Student: The target is the protein SEC13 homolog, from jawed vertebrates, possibly just one domain of it: CIAVTNTLSHDAQMDYYGTRLATCSSDRSVKIFDVKNGGQILVADLRGHEGPVWQVGWAHPMYGNMVASCSYDRKVIIWKEENGTWDKMYEYTGHDSSGTEVGHSAP

The starting binder is a nanobody, numbered sequentially along its chain: EVQLVESGGGLVQAGESLRLSCAASGSLEGLLMMGWYRQPPGKQREGVAAIFIGNMIVYAESVKGRFAISKANAKNTVYLQMNSLRPEDTAVYYCKVQLGRTGYWGQGTQVTVSS

This is the structural model for those sequences.
Amino acid sequence: CIAVTNTLSHDAQMDYYGTRLATCSSDRSVKIFDVKNGGQILVADLRGHEGPVWQVGWAHPMYGNMVASCSYDRKVIIWKEENGTWDKMYEYTGHDSSGTEVGHSAP
Amino acid sequence: EVQLVESGGGLVQAGESLRLSCAASGSLEGLLMMGWYRQPPGKQREGVAAIFIGNMIVYAESVKGRFAISKANAKNTVYLQMNSLRPEDTAVYYCKVQLGRTGYWGQGTQVTVSS
Repeated sequence: CIAVTNTLSHDAQMDYYGTRLATCSSDRSVKIFDVKNGGQILVADLRGHEGPVWQVGWAHPMYGNMVASCSYDRKVIIWKEENGTWDKMYEYTGHDSSGTEVGHSAP
Repeated sequence: EVQLVESGGGLVQAGESLRLSCAASGSLEGLLMMGWYRQPPGKQREGVAAIFIGNMIVYAESVKGRFAISKANAKNTVYLQMNSLRPEDTAVYYCKVQLGRTGYWGQGTQVTVSS
């Protein structure tokens, strides 16, 4: 993988209802915005990746309010919102462990 | 709870193909990921390929271009198409499903690739 040198977001995805925007960035963040009244209001800044985040995707609503993120840190993190709070639900690294997994390659 | 049944393993010669299937029964509420791991003889279990919510797919470097993961949502089944098999691919292959904070594993299916 070639690191993206852009200082802006690498990916931006609207949720299925068109009311939320998820973005990911070279600054290692995944940000969630409420989209209303022609503007964007930052409602969450998700930190946990150790490198640039190059892809983000919303889960289908049947799975709940969740976002997946993929980073050059070789991890996929699944984030879930409950009651306005986002938490890391799962972290994939390609190793078999009962906890944090490490060591998979990015696409 | 969920039960996972793997099938499709076997003995093949190098260069041949196999397709593994993993059928999930029970509730998939909270599904975060479906994927395949393998445990080569004398080694630790390692990730091979996975599909996450948001249709995000990852592969181990050693299988990129040779293996393909896919999912049949109507059947709650995940597949691993393994092409151009090598003796190094010999392992017990396990299906994994992550529901919330709990990972569920299949029983494993043996794949043996002879030279």

How does it sit?

Tutor: Its CDR2 loop lies across the target's strands, with Ile53 and Met56 both reaching target Ala68. Binder Met33, Phe52 and others gather around target Tyr90 and Tyr92, while CDR1 meets target Tyr63 and Met66. All structures and effects here are computed predictions, not measurements. Each step is compared with the working design, the best so far.

Student: Binder Leu32 rests against target Met66, Ile78, Met89 and Tyr90, and Gly100 grazes target Met89. What do p.Leu32Tyr and p.Gly100Asn do?

Tutor: Predicted affinity falls. Tyr32 keeps only target Ile78 and Tyr90, and Asn100 brushes target Lys80 and Met89. The binder shifts, gaining hydrogen bonds to target Tyr63 but losing one to Tyr90. The ring may be too bulky, though either mutation could be responsible.

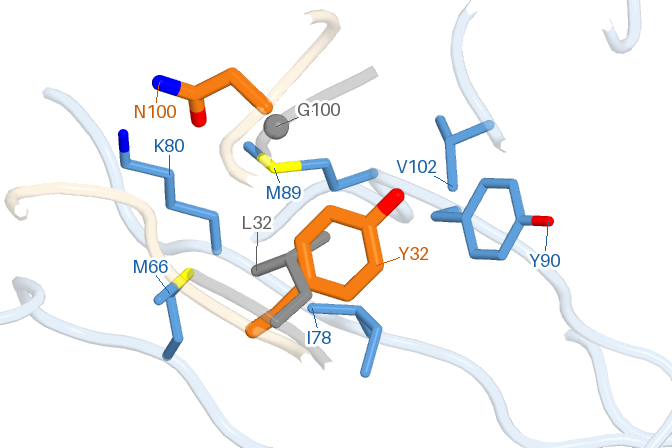
Mutations p.Leu32Tyr and p.Gly100Asn, with old side chains gray, new ones orange, and target residues including Met66, Ile78 and Tyr90 blue. Here and below, any dashes link polar atoms that lie close in one sampled model; the text counts only contacts that most of the models share.

Student: Binder Ala50 touches target Tyr92. What about p.Ala50Asp with p.Gly100Met, at the glycine near target Met89?

Tutor: The pair is predicted to weaken binding greatly, and no reliable complex emerges. Burying a charge against an aromatic ring could be costly, but the methionine may contribute too.

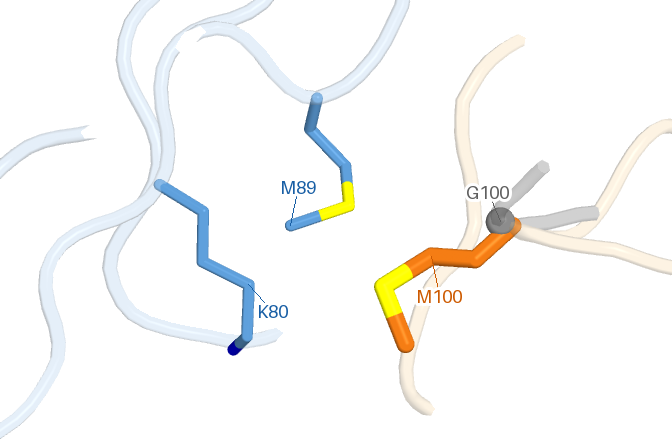
The p.Gly100Met site with target Lys80 and Met89.

Student: Binder Met56 contacts target Gln55, Val56, Ala68, Ser69, Cys70 and Val76. How does p.Met56Tyr fare?

Tutor: Predicted affinity falls sharply, leaving the binder's placement uncertain. A flexible methionine can probably follow this surface in a way that a rigid ring cannot.

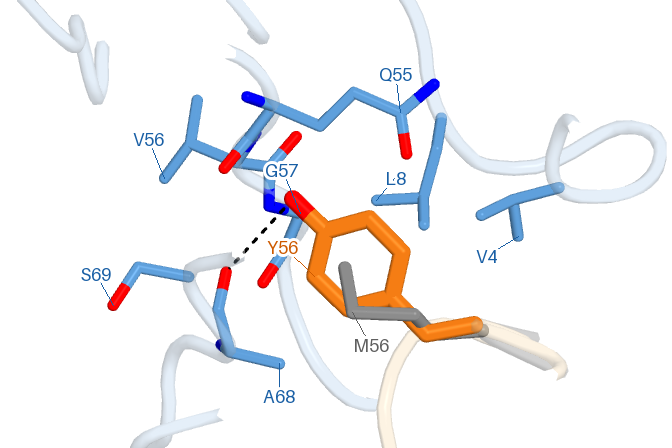
The p.Met56Tyr site with target Gln55, Val56 and Ala68.

Student: And p.Ala50Arg with p.Ile57Leu? Binder Ala50 meets target Tyr92, while Ile57 has no lasting contact.

Tutor: They are expected to reduce affinity. Arg50 only skims target Tyr92 and Thr93, and Leu57 stays clear. The binder moves, and its Phe52 and Met56 lose target Ile78 and Val76 respectively. A long, charged side chain may fit poorly at 50, though it isn't tested alone.

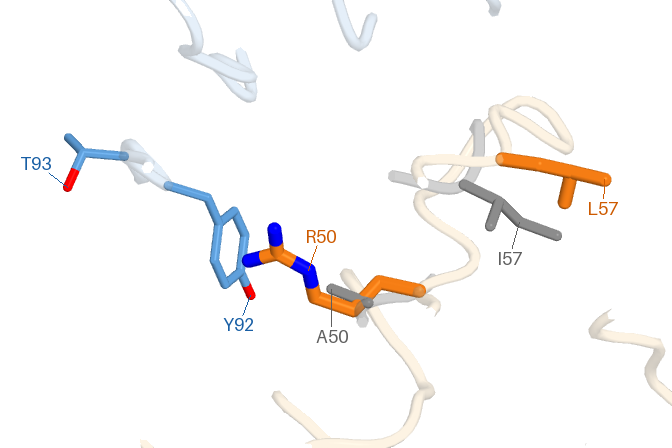
Mutations p.Ala50Arg and p.Ile57Leu with target Tyr92 and Thr93.

Student: Neither binder Ile57 nor Tyr59 consistently touches the target. What happens with p.Ile57His and p.Tyr59His?

Tutor: Predicted affinity rises, and both join the working design. Neither histidine makes a stable contact, and binder Leu32 loses target Met89, so the contacts don't explain the gain.

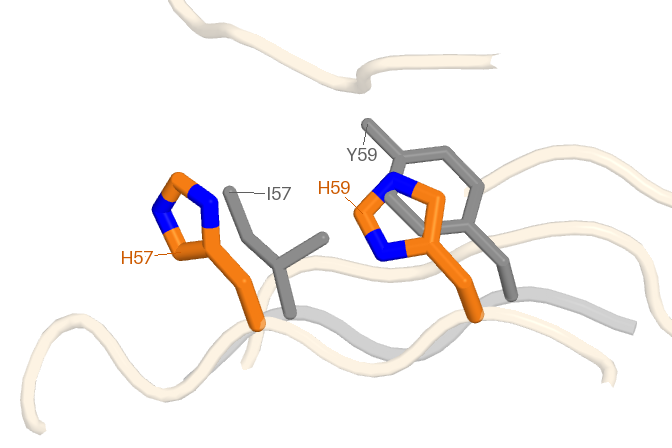
Mutations p.Ile57His and p.Tyr59His, with no target residue close enough to draw.

Student: Binder Gly103, in CDR3, also lacks a regular partner. What does p.Gly103Tyr do?

Tutor: It is predicted to be very harmful. The ring reaches target Glu101 and binder Gln98 gains a hydrogen bond to target Tyr92, but the binder shifts, with Lys96 and Gln98 both losing target Tyr90. The added bulk seems to displace more useful contacts.

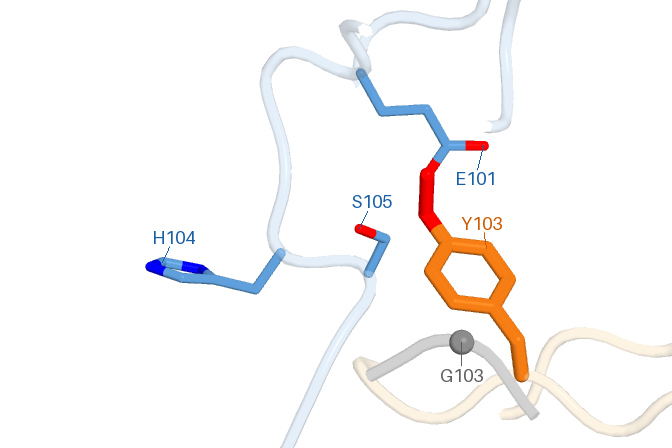
The p.Gly103Tyr site with target Glu101, His104 and Ser105.

Student: Binder Gly54 lightly touches target Gly57, Trp58 and Ala59. What about p.Gly54Ala?

Tutor: It is predicted to be harmless but no real gain, so glycine stays. Ala54 settles against target Gly57, and the binder adjusts, adding contacts with target Tyr90 and Tyr92. There is apparently room for a methyl group.

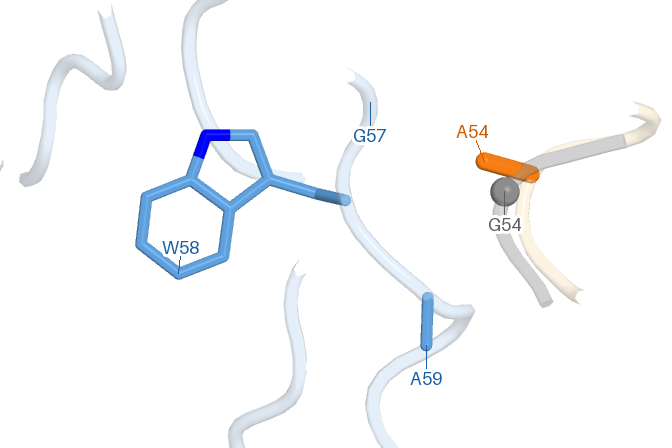
The p.Gly54Ala site with target Gly57, Trp58 and Ala59.

Student: Suppose that glycine takes p.Gly54His, while the methionine spanning the target's strands takes p.Met56Thr?

Tutor: Predicted affinity falls steeply, with no dependable arrangement of the chains. Histidine may crowd the strand, or threonine may be too short to replace methionine; this step cannot separate them.

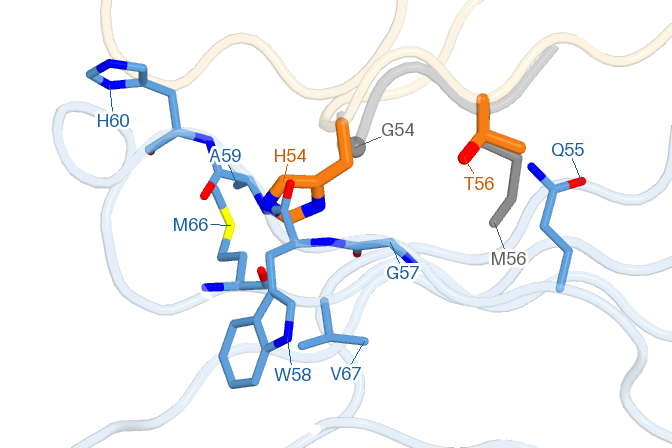
Mutations p.Gly54His and p.Met56Thr, laid onto the earlier design's pose, with target Gln55, Gly57 and Trp58.

Student: Binder Leu32 now leans on target Met66 and Tyr90. What follows from p.Leu32Ser?

Tutor: It is expected to enhance affinity greatly, and it enters the working design. Ser32 touches target Met66 and Ile78. Binder Leu28 and Leu31 gain contact with target Tyr63, and Gly30 forms a backbone hydrogen bond to it, although Met56 loses target Val76. The smaller residue probably lets CDR1 settle against Tyr63.

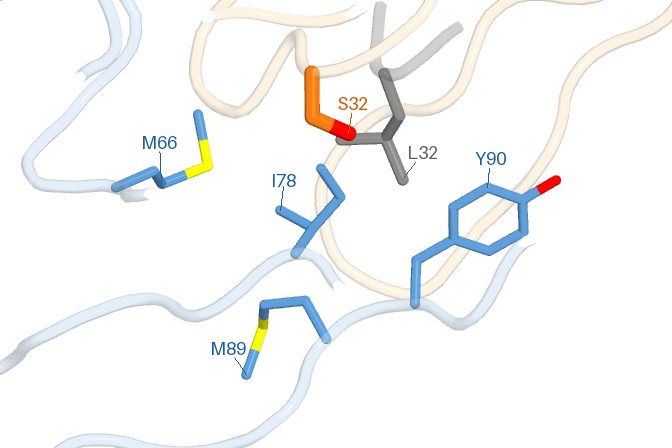
The p.Leu32Ser site with target Met66, Ile78, Met89 and Tyr90.

Student: In this design, binder Met56 still covers target Gln55, Val56 and Ala68 through Cys70. How does p.Met56Tyr do here?

Tutor: Again it is predicted to weaken binding greatly. Tyr56 touches target Trp54, Gln55, Cys70 and Val76, giving up Val56, Ala68 and Ser69. The backbone hydrogen bond from binder Gly54 to target Trp58 also disappears, suggesting that the ring pries CDR2 off the strand.

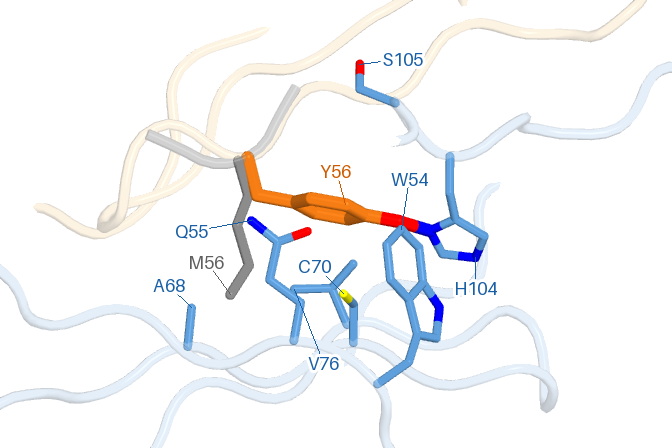
The p.Met56Tyr site with target Trp54, Gln55, Cys70 and Val76.

Student: Binder Asn55 has no persistent contact, and Gln98 lies against target Tyr90. What of p.Asn55Phe with p.Gln98Lys?

Tutor: Together they are predicted to be very harmful. No trustworthy complex is available to explain why. Phenylalanine might disturb the CDR2 turn, or lysine might be unwelcome near binder Lys96.

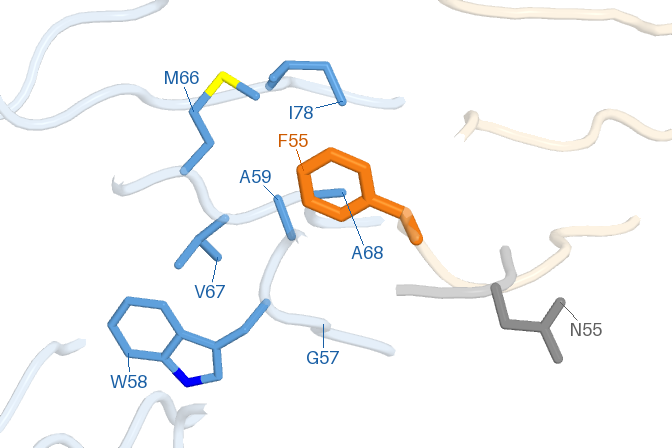
The p.Asn55Phe site with target Gly57, Trp58 and Ala59.

Student: Binder Ser32 meets target Met66 and Ile78, and Val58 meets target Tyr92. What about p.Ser32Gly with p.Val58Ile?

Tutor: Predicted affinity is about unchanged, and neither is kept. Gly32 just brushes the same partners, while Ile58 adds target Val76. Unless the effects cancel, this suggests that smallness matters more at 32 than serine's hydroxyl.

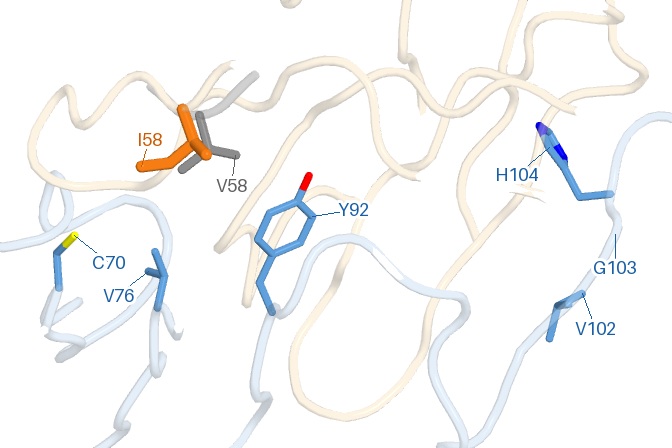
The p.Val58Ile site with target Val76 and Tyr92.

Student: Binder Met33 rests on target Tyr92, and Gly54 has its backbone bond to target Trp58. How do p.Met33Tyr and p.Gly54Ser fare?

Tutor: They are expected to reduce affinity severely, and the binder finds no convincing position. Another ring could crowd the target's tyrosines, or serine could disturb the close backbone approach.

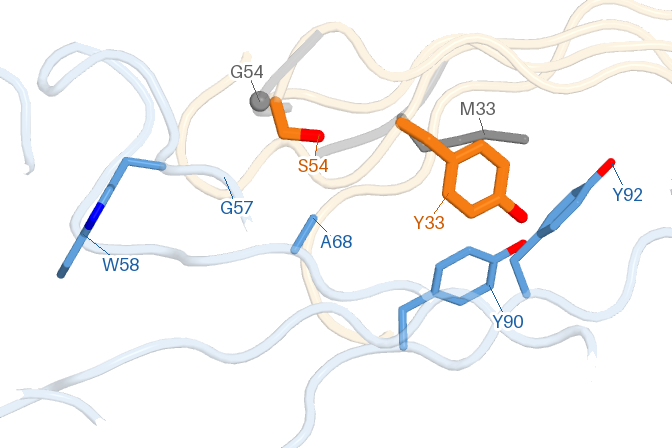
Mutations p.Met33Tyr and p.Gly54Ser, laid onto the earlier design's pose, with target Trp58, Tyr90 and Tyr92.

Student: Binder Arg101 touches target Met89 and hydrogen-bonds to the backbone of target Lys88. What if p.Arg101Val accompanies p.Val58Arg, at the valine beside target Tyr92?

Tutor: Predicted affinity falls a long way, and the docking becomes unreliable. Valine's side chain cannot make that hydrogen bond, and arginine brings charge to a hydrophobic contact. Either could matter.

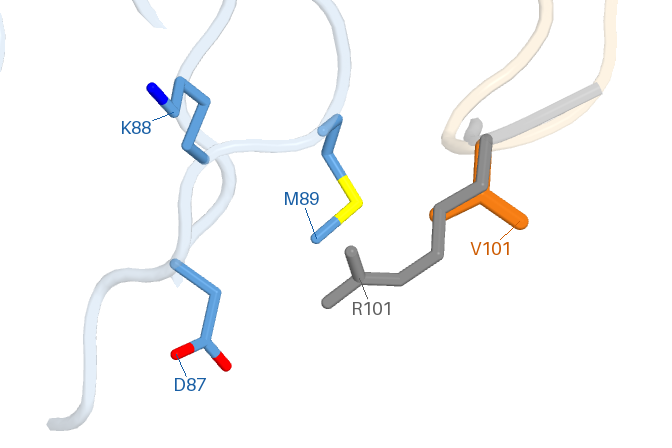
Mutation p.Arg101Val, laid onto the earlier design's pose, with target Asp87, Lys88 and Met89.

Student: What about p.Leu31Val and p.Gly54Met, where the leucine contacts target Tyr63 and the glycine bonds to target Trp58?

Tutor: The combination is predicted to weaken binding greatly. Met54 reaches target Gly57, Trp58 and Ala68, but Val31 only grazes target Tyr63 and Met66. The binder shifts, and its Leu28 leaves Tyr63 too. A shorter residue at 31 and a longer one at 54 may both unsettle the fit.

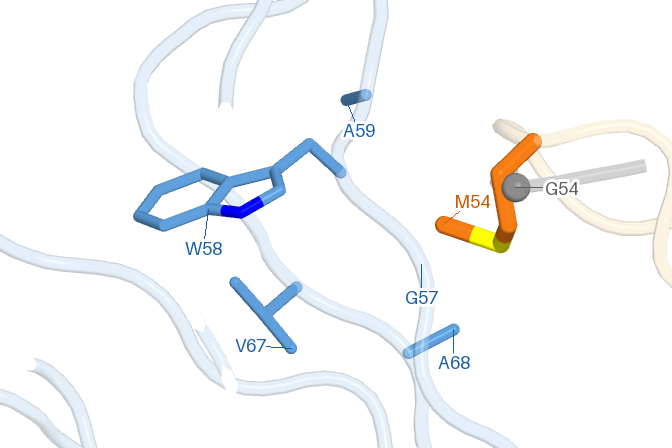
The p.Gly54Met site with target Gly57, Trp58 and Ala68.

Student: Binder Gln98 sits against target Tyr90. What does p.Gln98Trp do alone?

Tutor: It is predicted to be very harmful. Trp98 still touches Tyr90, but the binder moves, losing hydrogen bonds to the backbones of target Gly94 and Lys88, plus Leu28's contact with target Tyr63. The large ring probably cannot fit without displacing the binder.

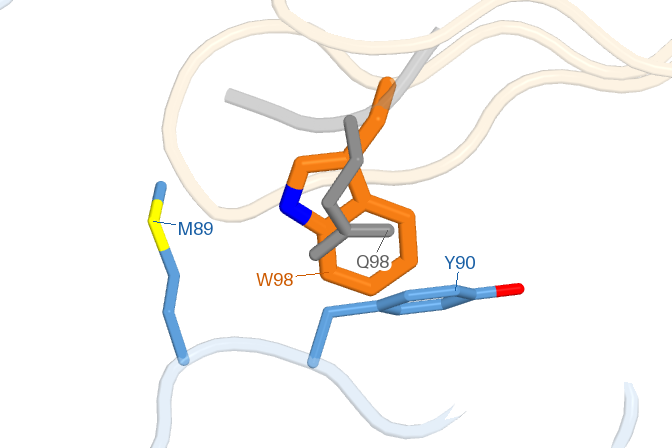
The p.Gln98Trp site with target Met89 and Tyr90.

Student: Binder Glu29 forms a salt bridge with target Lys80, and Ser32 touches target Met66 and Ile78. What happens with p.Glu29Asp and p.Ser32Leu?

Tutor: Predicted affinity falls sharply. The shorter Asp29 loses the bridge, and Leu32 contacts target Met66, Met89 and Tyr90. The binder shifts, and its Leu28 and Gly30 let go of target Tyr63. That mirrors the earlier serine gain, although aspartate may share the blame.

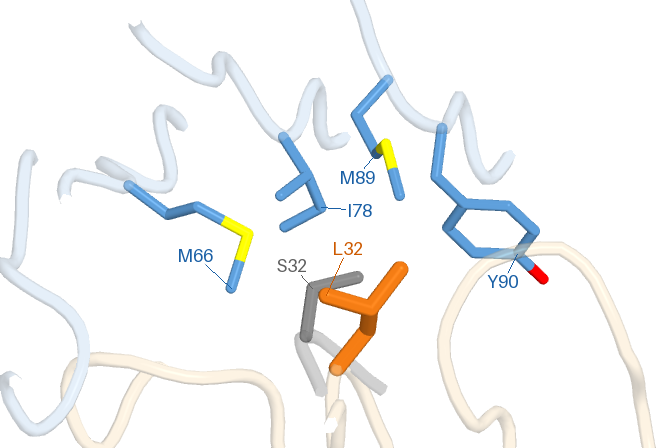
The p.Ser32Leu site with target Met66, Ile78, Met89 and Tyr90.

Student: Which design comes out best overall?

Tutor: The one carrying p.Leu32Ser, p.Ile57His and p.Tyr59His, with a confidently modelled interface and predicted affinity far above the start: EVQLVESGGGLVQAGESLRLSCAASGSLEGLSMMGWYRQPPGKQREGVAAIFIGNMHVHAESVKGRFAISKANAKNTVYLQMNSLRPEDTAVYYCKVQLGRTGYWGQGTQVTVSS

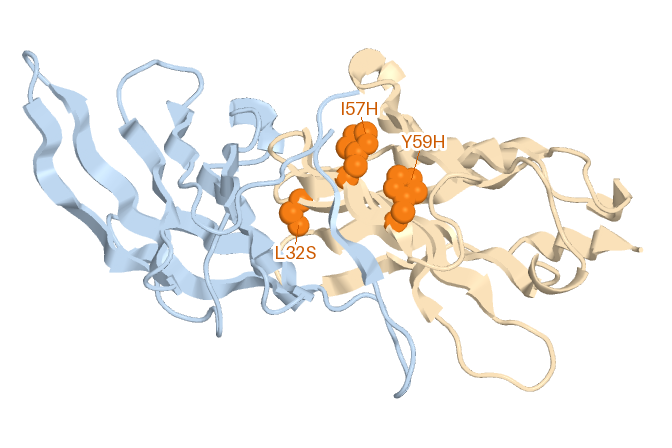
The whole final complex, with the target pale blue, the binder pale orange and the side chains that differ from the start as orange spheres.

Student: So what does this target want from a binder?

Tutor: The predictions favor hydrophobic contact across its strands, from binder Phe52, Ile53 and a flexible Met56, with glycine or alanine at 54 beside target Trp58. Target Tyr92 is surrounded by binder Met33, Tyr37, Ala50, Phe52 and Val58, and target Tyr90 by Lys96 and Gln98. In CDR1, they favor a small residue at 32, with Leu28, Gly30 and Leu31 against target Tyr63. Binder Glu29 and Arg101 supply polar links to target Lys80 and Lys88, and the histidine pair at 57 and 59 helps for reasons the contacts leave open.

The predictions disfavor large rings at binder positions 56, 98 and 103, and leucine at 32. Charge at 50 or 58 and anything larger than alanine at 54 also look risky, though that evidence comes only from paired mutations.